Interviewer: A phenylalanine in a loop sits among the lysines and arginines of this site, on a DM2 domain-containing protein from Phycodnaviridae.

The target sequence is MSTDSTHTCDTCLCEITALRNELKSLTKIVRKIKSKLDDPNGEKSAKRAKNNGFNREQKISEELRTFLGLPEGQLVSRSTVTKSINEYVKANGLKHPDNGRILVLDQKLRDLLKPPADVQVTFLNLQKFLSPHYTKVEA

The starting 94-residue minibinder is SRRARRILRRVEYIKDLAEDMSDSVQRYFDQMVSLARELEYDFPDSTIEQIMELAADAIVQVREDNPDDLEDEDIQDLIDELFYLIYVLSRILQ

The predicted pose of the binder on its target:
Amino acid sequence: MSTDSTHTCDTCLCEITALRNELKSLTKIVRKIKSKLDDPNGEKSAKRAKNNGFNREQKISEELRTFLGLPEGQLVSRSTVTKSINEYVKANGLKHPDNGRILVLDQKLRDLLKPPADVQVTFLNLQKFLSPHYTKVEA
Amino acid sequence: SRRARRILRRVEYIKDLAEDMSDSVQRYFDQMVSLARELEYDFPDSTIEQIMELAADAIVQVREDNPDDLEDEDIQDLIDELFYLIYVLSRILQ
């Protein structure tokens, strides 16, 4: 049987975790209320949702479509592609151990992005290597 | 210039989204704001590149600070806006 002090510490940790989660929820609600007060008609939010070059859905190359597992003809934004690439990196444990800006490339990503042998792909240049997949759609 | 003011407003907007993030994230945004203000006097590529690097560092820090909350909508919106900033700045450098 656990000692009373050990049991008490575990219970306190559980309650602290629950309180932290409740605080996060309240903070999220307060932030949404503040956003509503600062932007009551949703004008700032609607401005961000406008189709810009990053959020605009567009045709993508067959290579990128196949990599993402999307049906033929599906339109997708640069934003969605970027998010999907980062999810792929996370899901496959491809995080660089020393520099989180660097994407570690498995063979699948290397075949997709085709960087020169002496170039590391990072958050800074990712869009450069994705660019052919947007411009080569209708070869 | 209008481009400099637009960049500054975008950085300030993203900073507001990040107001509850760690002190390290806040310091990255303070540096980005300071650099964005410098763009009104001169618009050098090196300052644009510095803002991009800070934005990338901010993405890394946000993920490290919030490992259990990466699917949170507010965290994802922040990260998405930082990638958008990097994209916009990269287009300016072309």

How do they meet?

Designer: That residue, the target's Phe123, lies against the binder's third and fourth helices. All structures and binding effects here are computed estimates that experiments would have to confirm. Each mutant is built on the baseline, meaning the best design so far, and compared with it.

Interviewer: The binder's Asp57, in helix 3, forms a salt bridge with target Arg101, and Asp80, in helix 4, hydrogen-bonds to target Ser79. Briefly, D57Y with D80L, and binding?

Designer: The pair is predicted to impair it severely, leaving no reliable placement on the target. Both polar partnerships are presumably lost, and either could matter.

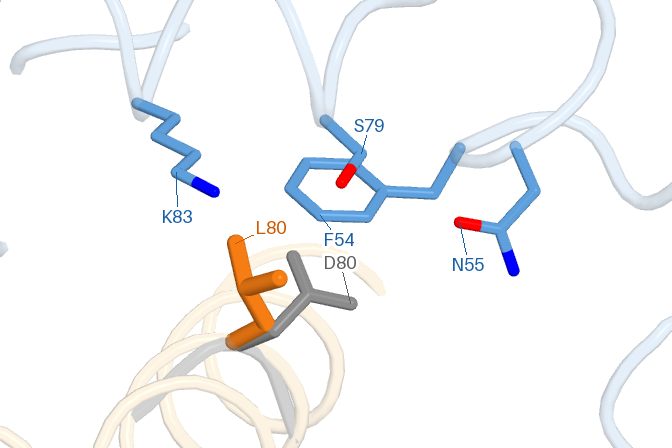
D80L overlaid on the baseline pose, with the old side chain gray, the new one orange, and target Phe54, Asn55, Ser79 and Lys83 blue. Throughout, dashed lines are the polar contacts of just the one model drawn; the discussion ignores those that don't recur across predictions.

Interviewer: In helix 4, Asp77 has no regular partner, while Phe83 rests against target Phe54, Thr82 and Phe123. Could D77E with F83Y weaken the interaction?

Designer: Yes, the predicted weakening is large, and no convincing complex emerges. Tyrosine may bring a hydroxyl into largely nonpolar surroundings, though D77E could contribute.

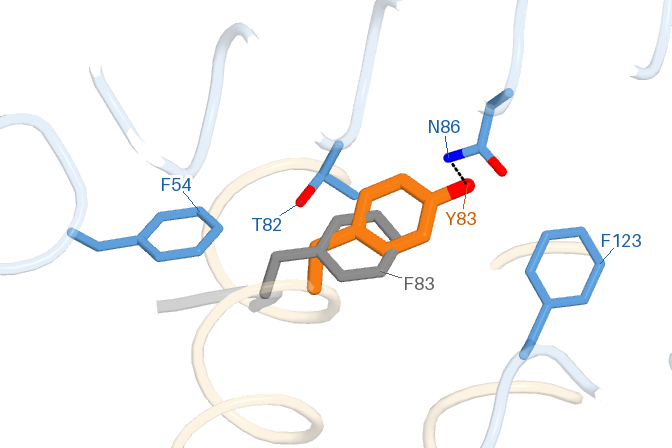
F83Y beside target Phe54, Thr82, Asn86 and Phe123.

Interviewer: Asp16 in helix 1 makes no lasting contact, and Glu73 in helix 4 grazes target Lys32. Imagine a version with D16H and E73R. How would its affinity compare?

Designer: Its computed affinity is far lower, and its position uncertain. Removing two acids and adding an arginine plausibly suits this basic surface poorly.

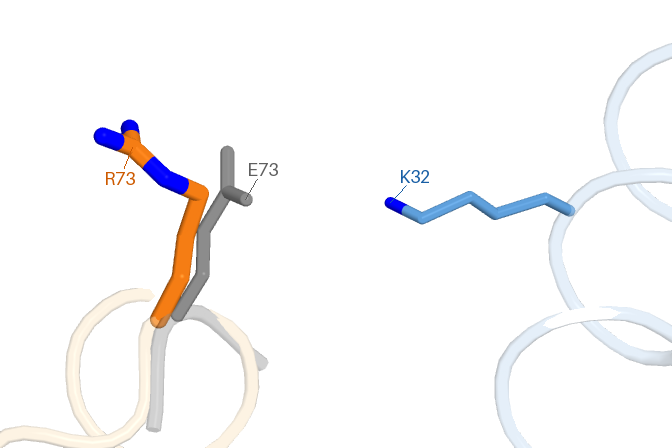
E73R overlaid on the baseline pose, near target Lys32.

Interviewer: Ala56 in helix 3 nestles against target Arg101, Phe123 and Leu124, and the binder's loop residue Leu70 brushes target Lys90. Does A56R with L70Y gain or lose affinity?

Designer: It loses a great deal of predicted affinity, with no dependable pose. Arginine may crowd the alanine's space and repel Arg101, but its effect isn't isolated.

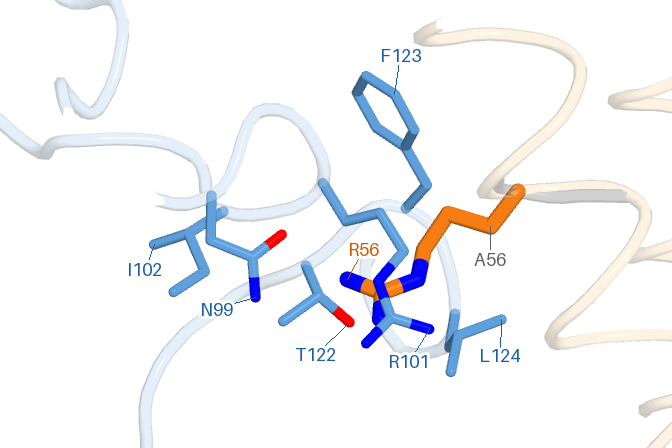
A56R overlaid on the baseline pose, among target residues including Arg101, Phe123 and Leu124.

Interviewer: Asp57 pairs with target Arg101, and Tyr87 in helix 4 covers target Gly53, Phe54, Arg78 and Gln127. What do D57E and Y87K do to binding?

Designer: They are expected to impair it greatly, and the new contacts are unclear. Lysine gives up a broad ring and puts positive charge near Arg78, which seems costly, although the longer acid might also fit badly.

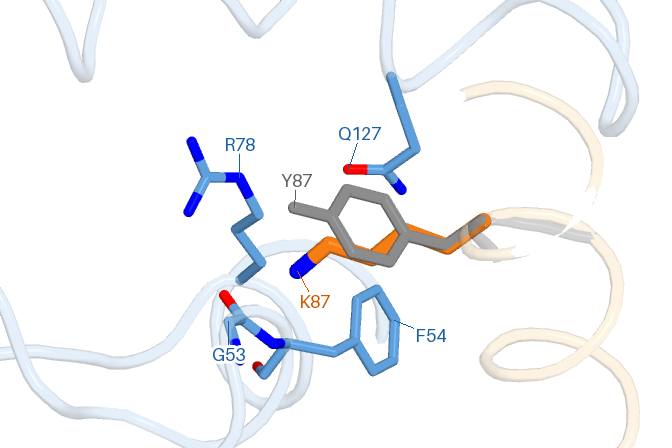
Y87K overlaid on the baseline pose, with target Gly53, Phe54, Arg78 and Gln127.

Interviewer: Glu81 in helix 4 lacks a consistent partner, while Phe83 touches target Phe54, Thr82 and Phe123. Could E81Q with F83W weaken the interaction?

Designer: Yes, sharply in the prediction, with no trustworthy arrangement. Tryptophan may be too bulky here, and losing a negative charge could add to the cost.

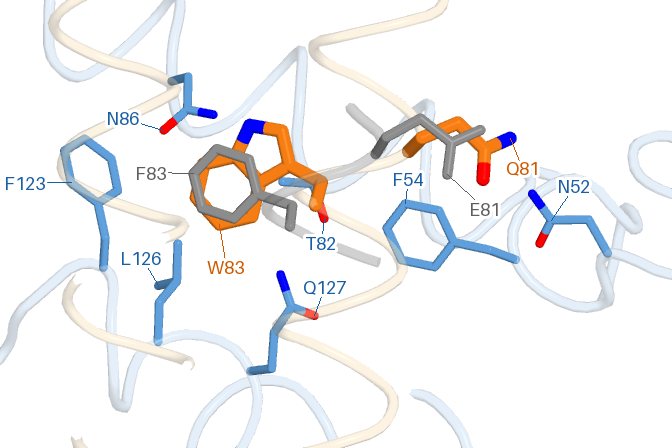
F83W and E81Q, with target residues including Phe54, Thr82 and Phe123.

Interviewer: Glu64 in helix 3 has no stable contact, and Asp80 bonds to target Ser79. How would a version with E64D and D80I compare?

Designer: Its modelled affinity is much lower. Asp64 forms a salt bridge with target Lys95, and Ile80 meets target Phe54, Ser79, Thr82 and Lys83. However, the Ser79 hydrogen bond goes, binder Asp20 loses its salt bridge to target Arg31, and binder Ala56 leaves Phe123. Those losses may outweigh the added packing.

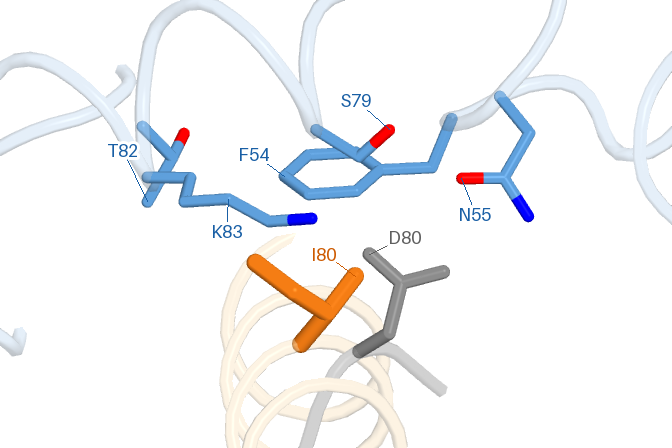
D80I with target Phe54, Asn55, Ser79, Thr82 and Lys83.

Interviewer: So the starting design is still the baseline, with its loop residue Asp20 paired to target Arg31. Does D20E gain or lose affinity?

Designer: Neither; predicted affinity is about the same. Glu20 rests against target Lys24 instead, suggesting that the original salt bridge contributes little. Asp20 stays.

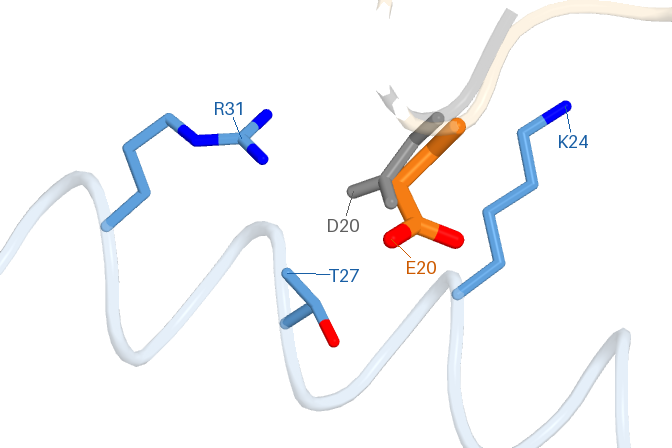
D20E near target Lys24, Thr27 and Arg31.

Interviewer: Tyr84 in helix 4 lies against target Asn52 and Phe54. Briefly, Y84K and binding?

Designer: It improves predicted binding and joins the baseline. Lysine keeps both neighbours, and binder Ile86 now reaches target Leu124. A slimmer, flexible side chain may let the helix settle better.

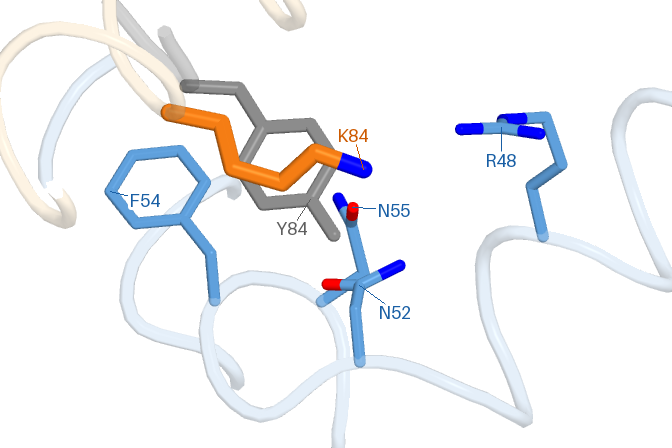
Y84K with target Arg48, Asn52, Phe54 and Asn55.

Interviewer: Phe43, in a binder loop, makes no sustained contact. Could F43E weaken the interaction?

Designer: Unlikely; it is expected to stay similar. Glutamate finds no partner either, probably being too distant to matter, and isn't kept.

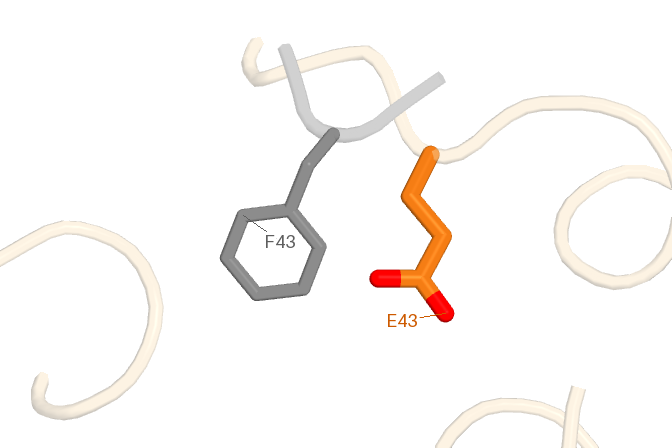
F43E, with no target residue close enough to draw.

Interviewer: In this baseline Asp20 has no regular partner, and Lys84 touches target Asn52 and Phe54. Imagine D20G with K84A. How would affinity compare?

Designer: It is predicted to be lower. Ala84 retains only Phe54. Elsewhere, binder Arg10, Asp72 and Val88 pick up target Arg48, Lys28 and Asn52, respectively. Alanine may be too short, or glycine may loosen the loop.

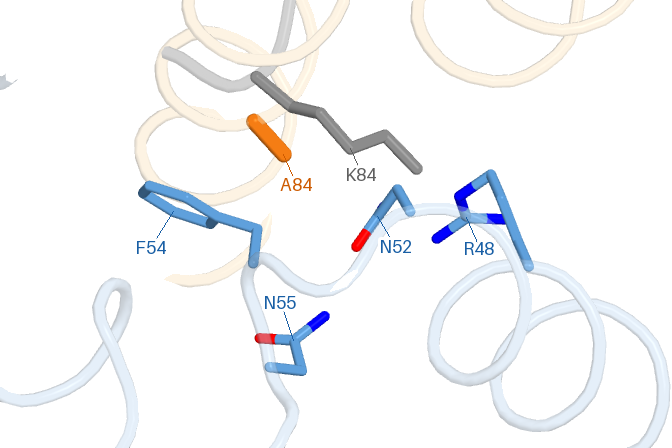
K84A with target Arg48, Asn52, Phe54 and Asn55.

Interviewer: Take the unpartnered Asp20 along with Asp74 in helix 4, which skims target Arg31 and Lys32. Does D20N with D74Y gain or lose affinity?

Designer: It loses computed affinity heavily and has no well-defined placement. Such faint contacts don't explain that, though removing two acids may reduce longer-range attraction.

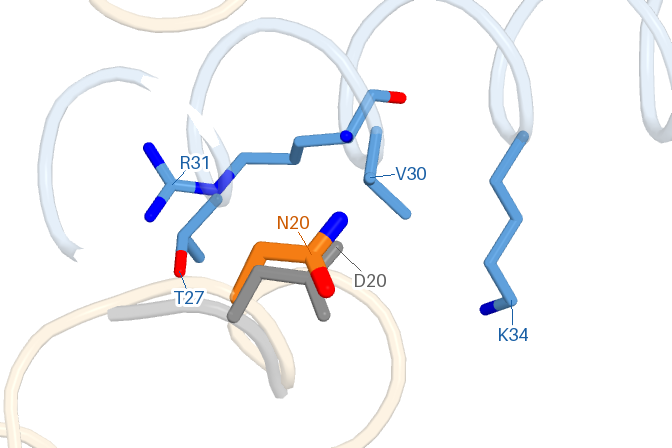
D20N overlaid on the baseline pose, near target Thr27, Val30, Arg31 and Lys34.

Interviewer: Asp80 hydrogen-bonds to target Ser79. What does D80E alone do to binding?

Designer: It impairs predicted binding, even though Glu80 bonds to both Ser79 and target Asn55, and binder Glu73 pairs with target Lys32. The contacts don't account for the decline. Perhaps the shorter aspartate reaches Ser79 with less strain.

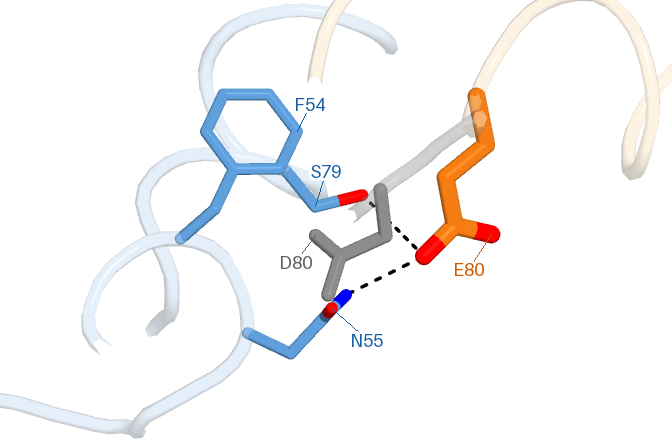
D80E with target Phe54, Asn55 and Ser79.

Interviewer: Arg63 in helix 3 leans on target Asn86, while Asp69 in the following loop has no lasting contact. Could R63E with D69N weaken the interaction?

Designer: Unlikely; the pair is predicted to strengthen it, and both enter the baseline. The pose shifts, and Glu63 hydrogen-bonds to Asn86 and forms salt bridges with target Lys90 and Lys95. Binder Met52 and Glu53 meet target Leu124 and Arg101, respectively, while Asn69 stays free. Turning repulsion into attraction is a plausible reason, though R63E isn't tested alone.

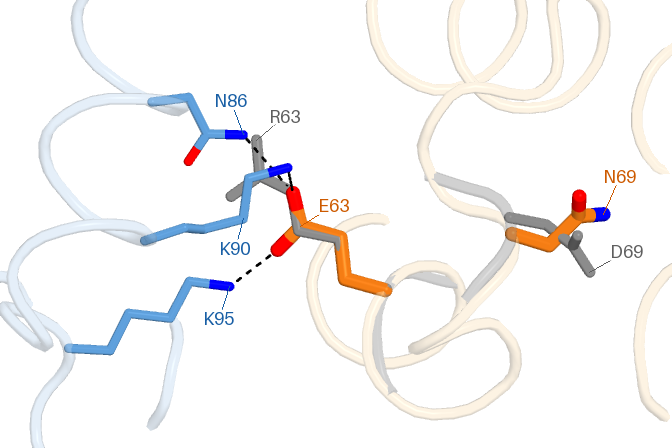
R63E and D69N with target Asn86, Lys90 and Lys95, the old binder overlaid on the new pose.

Interviewer: In the binder's loops, Glu19 forms a salt bridge with target Arg31, and Leu70 just reaches target Lys90. How would a version with E19Q and L70S compare?

Designer: Its expected affinity is higher, so both carry forward. Gln19 lets go of Arg31, while Ser70 hydrogen-bonds to target Glu87. Binder Asn69 now bonds to target Lys90 and binder Gln76 meets target Lys83, though the Met52 and Glu53 packing fades. A small polar residue may seat the loop better, but the credit belongs to the pair.

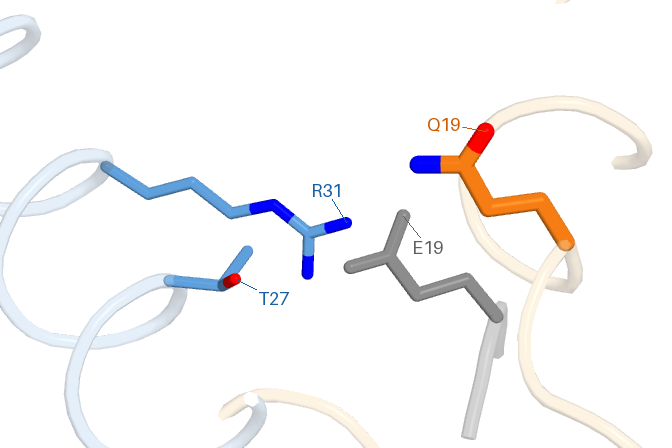
E19Q near target Thr27 and Arg31.

Interviewer: Glu53 in helix 3 now only grazes target Arg101 and Leu124. Does E53H gain or lose affinity?

Designer: Neither; modelled affinity is roughly conserved. Histidine lies against both and makes a backbone hydrogen bond with Arg101, perhaps just offsetting the lost charge attraction. The baseline keeps Glu53.

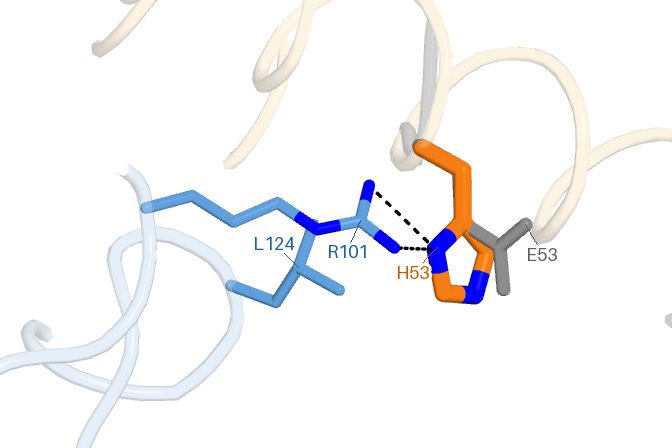
E53H with target Arg101 and Leu124, the old binder overlaid on the new pose.

Interviewer: Phe83 now contacts target Thr82, Asn86 and Phe123, and Tyr87 contacts target Phe54, Arg78 and Gln127. Briefly, F83M with Y87W, and binding?

Designer: They greatly impair predicted binding. Met83 keeps Thr82 and Phe123 but loses Asn86, while Trp87 keeps the tyrosine's neighbours and adds target Gly53. Binder Asp80 replaces Gln76 against target Lys83, and binder Glu63 and Lys84 lose their hydrogen bonds to target Asn86 and Asn55. The altered shapes may unsettle the surrounding polar contacts, and either substitution could be responsible.

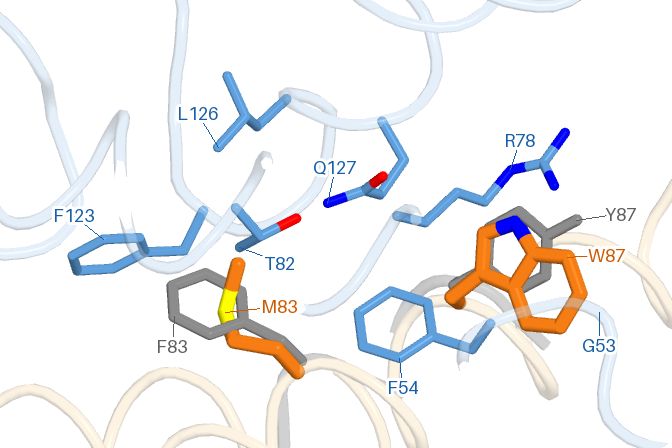
Y87W and F83M among target residues including Phe54, Arg78, Thr82 and Phe123.

Interviewer: Which design comes out best overall?

Designer: The one carrying E19Q, R63E, D69N, L70S and Y84K, which is predicted to bind far better than the start.

Its sequence is SRRARRILRRVEYIKDLAQDMSDSVQRYFDQMVSLARELEYDFPDSTIEQIMELAADAIVQVEEDNPDNSEDEDIQDLIDELFKLIYVLSRILQ

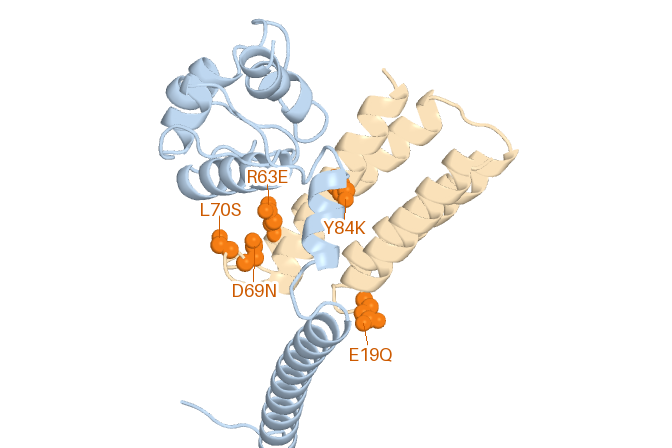
The whole final complex, with the target pale blue, the binder pale orange and the side chains that differ from the start as orange spheres.

Interviewer: What does this target want from a binder?

Designer: The predictions favor a closely fitted nonpolar centre. On binder helix 3, small Ala56 and aliphatic Ile59 and Val60 cover the patch formed by target Arg101, Phe123 and Leu124. Helix 4 adds Phe83 against target Phe123, Ile86 against Leu124, and Tyr87 against Phe54 and Arg78. At binder position 84, flexible lysine is preferred to tyrosine.

Around that centre they favor well-placed acids: Asp57 for target Arg101, Glu63 for target Lys90 and Lys95, and the short Asp80 for target Ser79. The binder's Asn69 and Ser70 add hydrogen bonds at the rim.

They discourage lengthening Asp80. On the less direct evidence of paired substitutions, they also discourage making it nonpolar, putting a bulky base at 56, replacing Phe83 or Tyr87, and removing the acids at 73 and 74. Extra contacts alone don't ensure better predicted binding; size and charge appear to need matching to each spot.